The target is an RNA polymerase ECF-type sigma factor from an Oceanospirillales bacterium.

Target sequence: MINKIYIEYLLLKDDNESFQQVLSIIHPKLLSFAQGIVKDKSKSQDAVQESMMAITKGYSKLKDYRKFHLWIYQVTRNKCLDMIRKNHKYKNDCDLTSLEEMRAQKNDVDLQLDMMYLIKQLPHKQKNVIQLFYYDGFNIREIADILKTPEGSIKSLLFDARENLRQQIGE

Starting minibinder sequence: SNMSSDELLDAAIYAAFPAQELPESDIVREGDELVLTDAAAERQAAFLHSKGVPGVSEADVRAIYAEALRSR

All structures and outcomes here are computed rather than measured, so real binding may differ.

## Mutant 1: A16L

A16L yields a binder predicted to grip the target about as firmly as the starting design. In the binder's first helix, Ala16 rests against target Met115 and Met116, and the larger leucine reaches only those same methionines. Nearby, binder Phe17 loses target Ile119, Ile130 and Gln131, while binder Ile13 gains target Tyr135. The extra bulk seems merely to redistribute the packing. The starting design remains the incumbent, the best design so far.

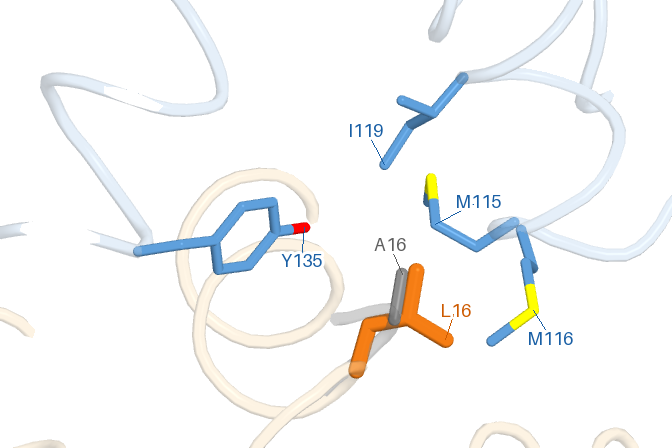
A16L, with the old side chain in gray, the new one in orange, and target Met115, Met116, Ile119 and Tyr135 in blue. Each close-up shows one of several predicted models, with close polar atoms joined by dashes; the description keeps to bonds found in a majority of the models.

## Mutant 2: E67F

In predicted binding, the E67F mutant outperforms the incumbent. Glu67, in the binder's third helix, touches only target Leu113, whereas phenylalanine extends across Leu113, Asp114 and Met115. The gain could come from the wider packing, but it could also come from removing a negative charge near the target's acidic Asp114. E67F is carried forward.

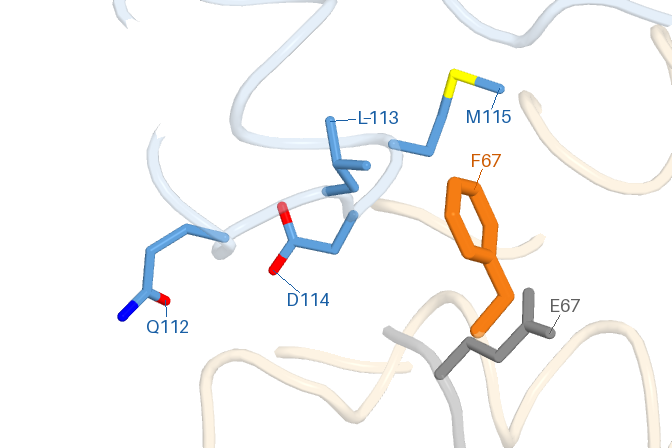
E67F beside target Gln112, Leu113, Asp114 and Met115.

## Mutant 3: I13A

For I13A, the computed change in binding is a large decrease. From the first helix, binder Ile13 reaches target Met115, Tyr134 and Leu165, and alanine keeps only Tyr134. Binder Ser5 and Leu9 also let go of target Arg166. A methyl group probably leaves this hydrophobic patch underfilled, loosening the start of the helix as well. Ile13 stays.

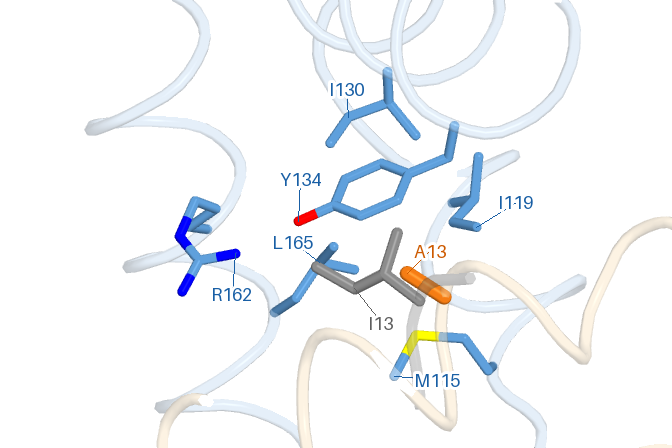
I13A among target Met115, Ile119, Ile130, Tyr134, Arg162 and Leu165.

## Mutant 4: E21D

E21D is a regression from the incumbent in modelled binding. Glu21, in the binder's first helix, both hydrogen-bonds to target Tyr135 and lies against it. Aspartate preserves the charge and the bond but gives up the packing, and binder Ser71 loses its hydrogen bond to target Asp114. Glutamate's extra methylene appears to supply useful contact, and Glu21 is retained.

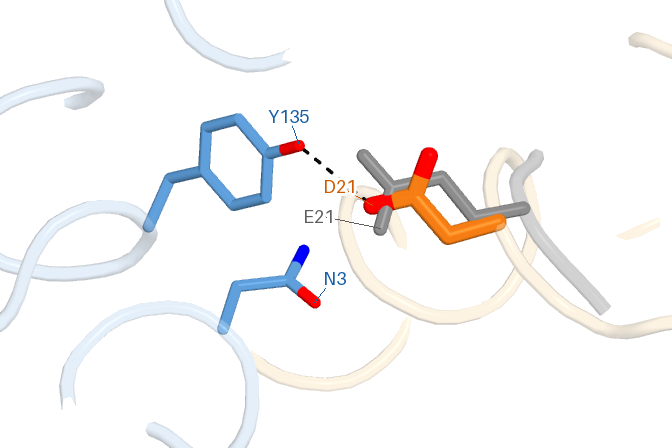
E21D with target Asn3 and Tyr135.

## Mutant 5: A12R

A12R probably makes a better binder, according to the prediction. Ala12, in the binder's first helix, only grazes target Met115. Arginine lies against both Met115 and Ile169 of the target, although binder Ile13 loses its own contact with Met115. Arginine has a long hydrocarbon stem beneath its charged tip, which plausibly covers nonpolar surface beyond alanine's reach. A12R joins E67F in the incumbent.

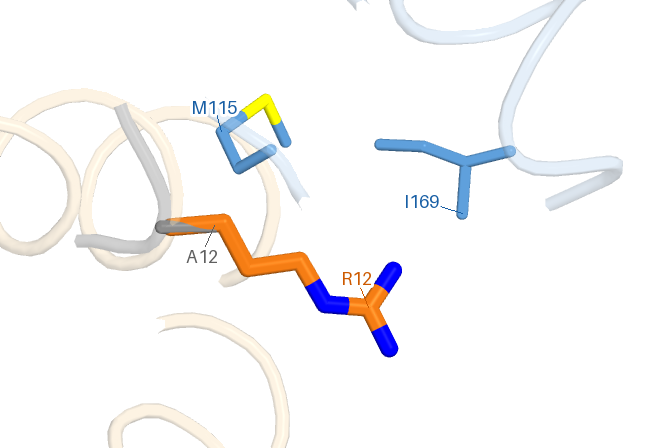
A12R beside target Met115 and Ile169.

## Mutant 6: F17E

F17E is expected to render the binder less potent at binding the target. Binder Phe17, in the first helix, sits among target Met116, Ile119, Ile130 and Tyr135. Glutamate retains only Tyr135 from this group and forms a salt bridge with target Lys29, while binder Glu21 loses its hold on Tyr135. The new ion pair apparently cannot repay the lost hydrophobic packing. Phe17 stays.

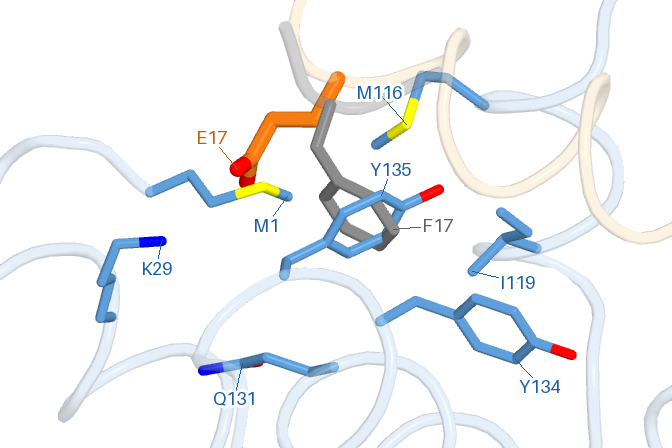
F17E with target residues including Lys29, Met116, Ile119 and Tyr135.

## Mutant 7: I13Y

I13Y yields a binder predicted to grip the target far less firmly than the incumbent. Binder Ile13 nestles against target Tyr134 and Leu165, but the tyrosine mutant cannot be placed reliably on the target, so its contacts are unknown. One possibility is that this nonpolar site cannot accommodate a hydroxyl at the end of a rigid ring, which needs both room and a hydrogen-bond partner. The substitution is dropped.

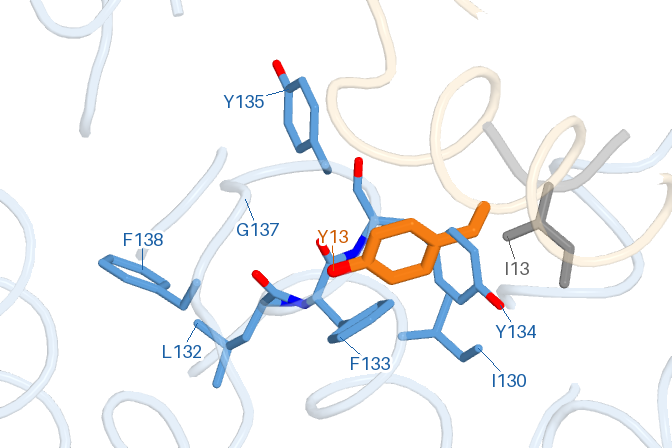
I13Y laid onto the incumbent's pose, near target residues including Ile130, Phe133, Tyr134 and Tyr135.

## Mutant 8: F67Q

The F67Q mutant's predicted binding parallels the incumbent's. Binder Phe67 touches target Asp114 and Met115 at this stage, whereas glutamine finds no lasting partner. Elsewhere, binder Ile13 gains target Met115 and binder Ala16 gains target Met116, which may compensate. Since the ring seems dispensable here, E67F may have helped largely by removing the acid. The incumbent keeps Phe67.

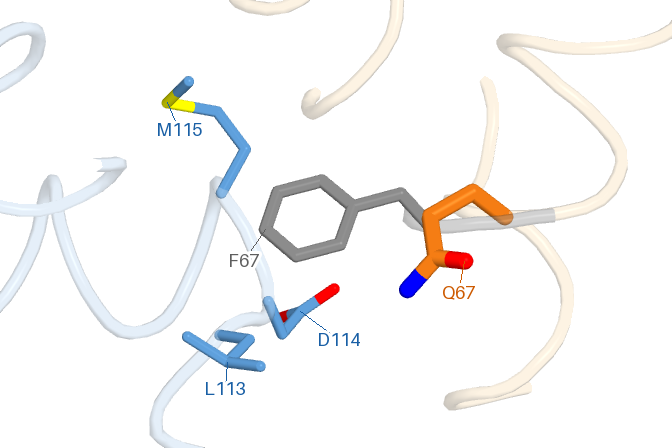
F67Q beside target Leu113, Asp114 and Met115.

## Mutant 9: F17D

With F17D, computed binding shows a large decrease. Aspartate keeps target Tyr135 but loses the contacts of binder Phe17 with target Met116, Ile119 and Ile130, and binder Glu21 again releases Tyr135. Like glutamate, it brings charge to a hydrophobic surface, but it makes no salt bridge to target Lys29, which may explain the heavier penalty. It is not carried forward.

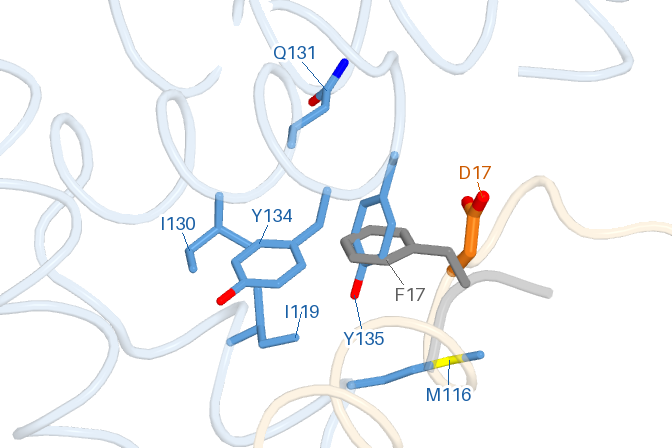
F17D among target residues including Met116, Ile119, Ile130 and Tyr135.

## Mutant 10: F67N

F67N amounts to essentially no change from the incumbent in modelled binding. Asparagine gives up the ring's contacts with target Asp114 and Met115, while binder Ile13 and Ala16 pick up target Met115 and Met116, respectively. This repeats the glutamine result and supports the inference that a neutral side chain suffices here. Phe67 remains.

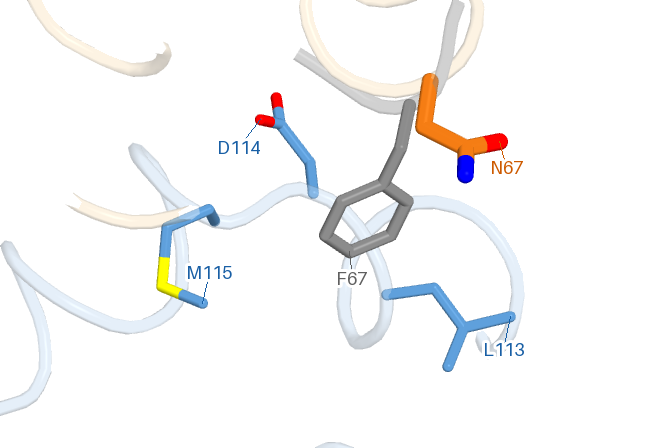
F67N beside target Leu113, Asp114 and Met115.

## Mutant 11: A16G

The prediction marks A16G as probably a much worse binder. The methyl group of binder Ala16 rests on target Met115, while glycine scarcely brushes Met115 and Met116. Binder Arg12 also loses that contact with Met115, and binder Ser71 loses its hydrogen bond to target Asp114. Glycine's flexibility may additionally destabilize the first helix, a cost that contacts alone would not show. Ala16 stays.

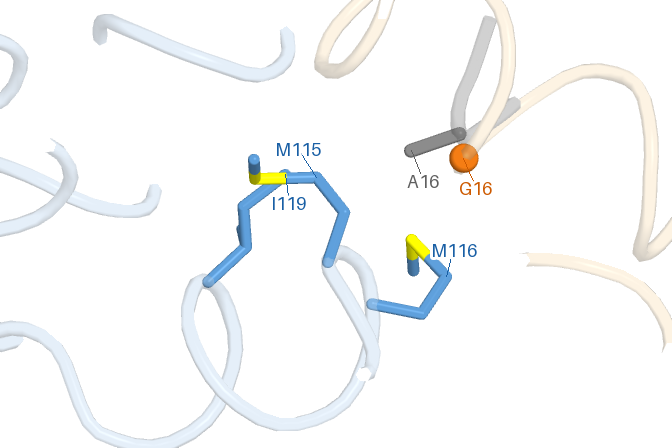
A16G with target Met115, Met116 and Ile119.

## Mutant 12: L9I

L9I is expected to render the binder more potent at binding the target. Early in the first helix, binder Leu9 lies along target Arg162 and Arg166. Isoleucine keeps both and adds target Leu165. Binder Phe67 also gains target Leu118, although binder Asp6 loses its salt bridge to target Arg162. Because leucine and isoleucine are isomers, the benefit probably comes from shape, with branching nearer the backbone fitting this surface better. L9I joins A12R and E67F.

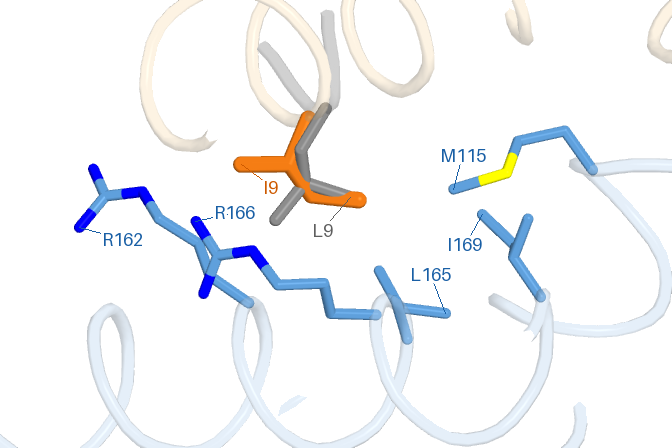
L9I among target Met115, Arg162, Leu165, Arg166 and Ile169.

## Mutant 13: I13F

I13F yields a binder predicted to hold the target about as firmly as the incumbent. Binder Ile13 now touches target Ile130, Tyr134 and Leu165. Phenylalanine keeps these and adds Met115, Ile119, Ala161 and Arg162, yet the broader contact brings no clear benefit. The site can evidently house a ring, which points to the hydroxyl as tyrosine's problem, though that mutant lacked L9I. Ile13 is retained.

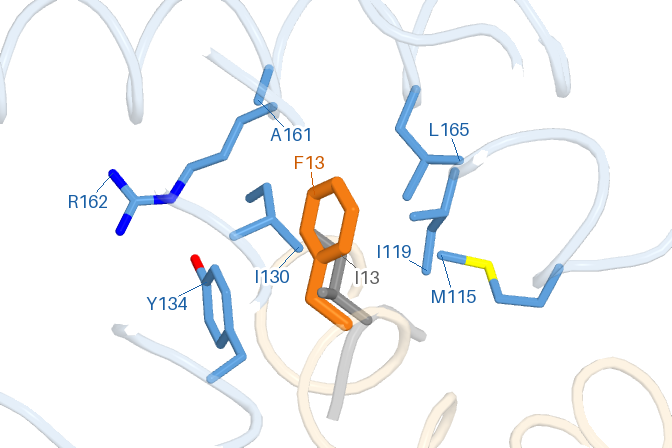
I13F among target Met115, Ile119, Ile130, Tyr134, Ala161, Arg162 and Leu165.

## Mutant 14: F67R

The F67R mutant underperforms the incumbent in predicted binding. Binder Phe67 by now covers target Leu113, Asp114, Met115 and Leu118. Arginine only skims target Leu113 and Ile169 and forms no salt bridge with Asp114. Charge of either sign may suit this largely nonpolar patch poorly, or the ring may matter more now that it reaches Leu118. Phe67 stays.

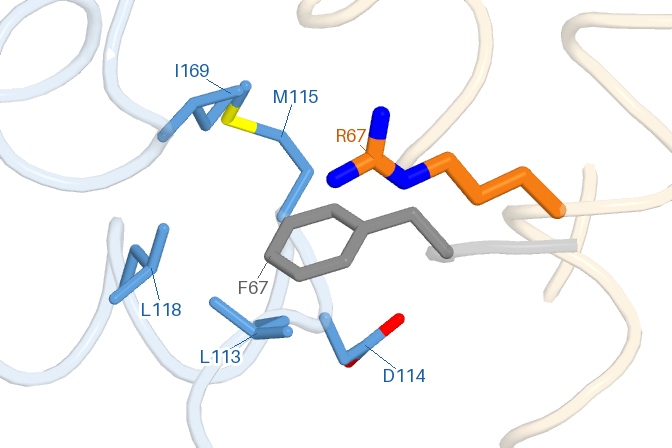
F67R with target Leu113, Asp114, Met115, Leu118 and Ile169.

## Mutant 15: F17Y

For F17Y, the computed change in binding is negligible. Tyrosine keeps the contacts of binder Phe17 with target Met116 and Tyr135 but loses Ile119 and Ile130. Target Tyr135 trades its hydrogen bond with binder Glu21 for one with the backbone of binder Ile13. Unlike the acids, an uncharged aromatic ring seems to preserve enough packing. The incumbent is unchanged.

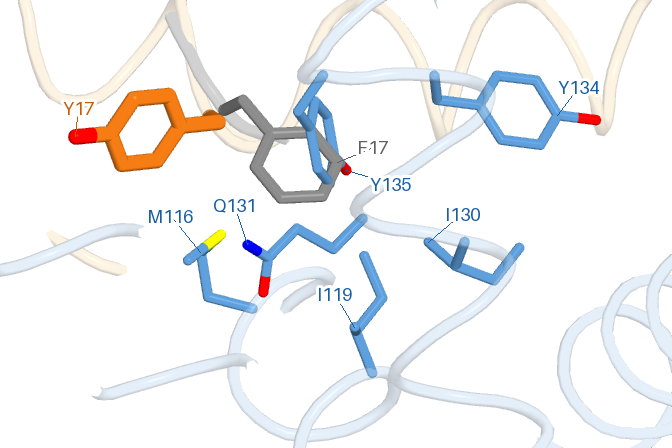
F17Y among target residues including Met116, Ile119, Ile130 and Tyr135.

## Mutant 16: A16Y

A16Y represents no real change from the incumbent in modelled binding. Where binder Ala16 meets only target Met115, tyrosine also reaches Met116 and Ile119. However, binder Arg12 loses target Met115 and binder Phe17 loses target Met116. As with leucine, a larger side chain seems to take over surface that its neighbours already use. Ala16 remains.

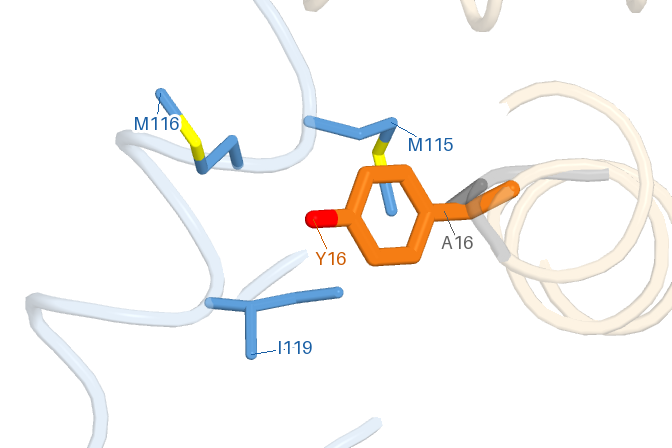
A16Y with target Met115, Met116 and Ile119.

## Mutant 17: K51L

By prediction, K51L probably makes a worse binder. Lys51, in the binder's second helix, has only a glancing contact with target Met1, and leucine has no consistent contact at all. The contacts do not explain the decline, and the substitution is dropped.

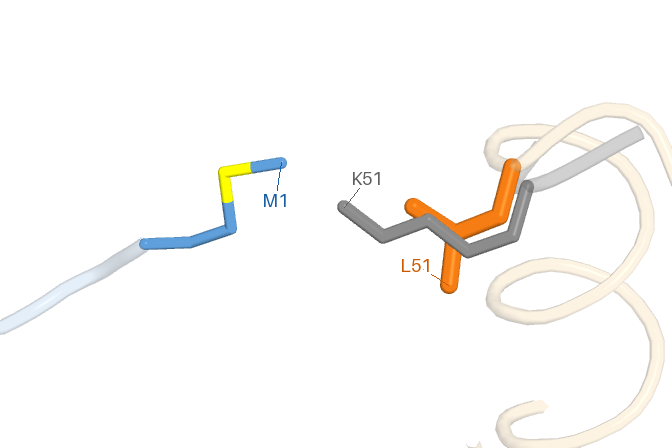
K51L with target Met1.

## The resulting design

The best design overall combines L9I, A12R and E67F. It is predicted to bind far better than the starting design, and its interface is modelled with confidence.

Final sequence: SNMSSDELIDARIYAAFPAQELPESDIVREGDELVLTDAAAERQAAFLHSKGVPGVSEADVRAIYAFALRSR

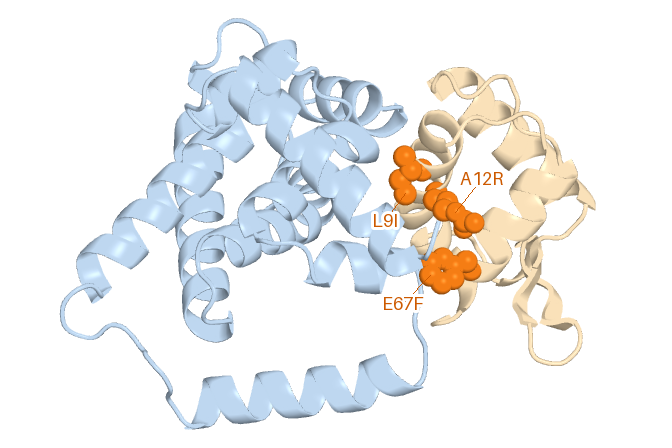
The whole final complex, with the target in pale blue, the binder in pale orange, and the side chains changed by L9I, A12R and E67F as orange spheres.

## What this target wants

The predictions favor a first helix that lays nonpolar side chains along the target's hydrophobic surface. At binder position 9, isoleucine does better than leucine and reaches target Leu165. Position 13 needs a substantial hydrophobic side chain, isoleucine or phenylalanine, against target Ile130, Tyr134 and Leu165. Position 16 needs at least alanine's methyl against target Met115, with no clear reward for more. Position 17 favors an aromatic ring contacting target Met116 and Tyr135.

Around this core, long polar side chains are favored. Binder Arg12 covers target Met115 and Ile169 and, in the final complex, forms a salt bridge with target Glu171. Binder Glu21 serves target Tyr135 better than aspartate does. Binder Ser5 and Asp6 engage target Arg166, and binder Asp10 engages target Arg162 and Tyr134, though none of these three positions is tested by substitution. On the third helix, position 67 favors an uncharged residue: phenylalanine is kept, but glutamine and asparagine match it in the design where they are tried.

The predictions argue against alanine or tyrosine at binder position 13, glycine at 16, acids at 17, aspartate at 21, glutamate or arginine at 67 and, for unclear reasons, leucine at 51. Extra contact alone does not ensure a gain, so each substitution is best judged together with what its neighbours lose.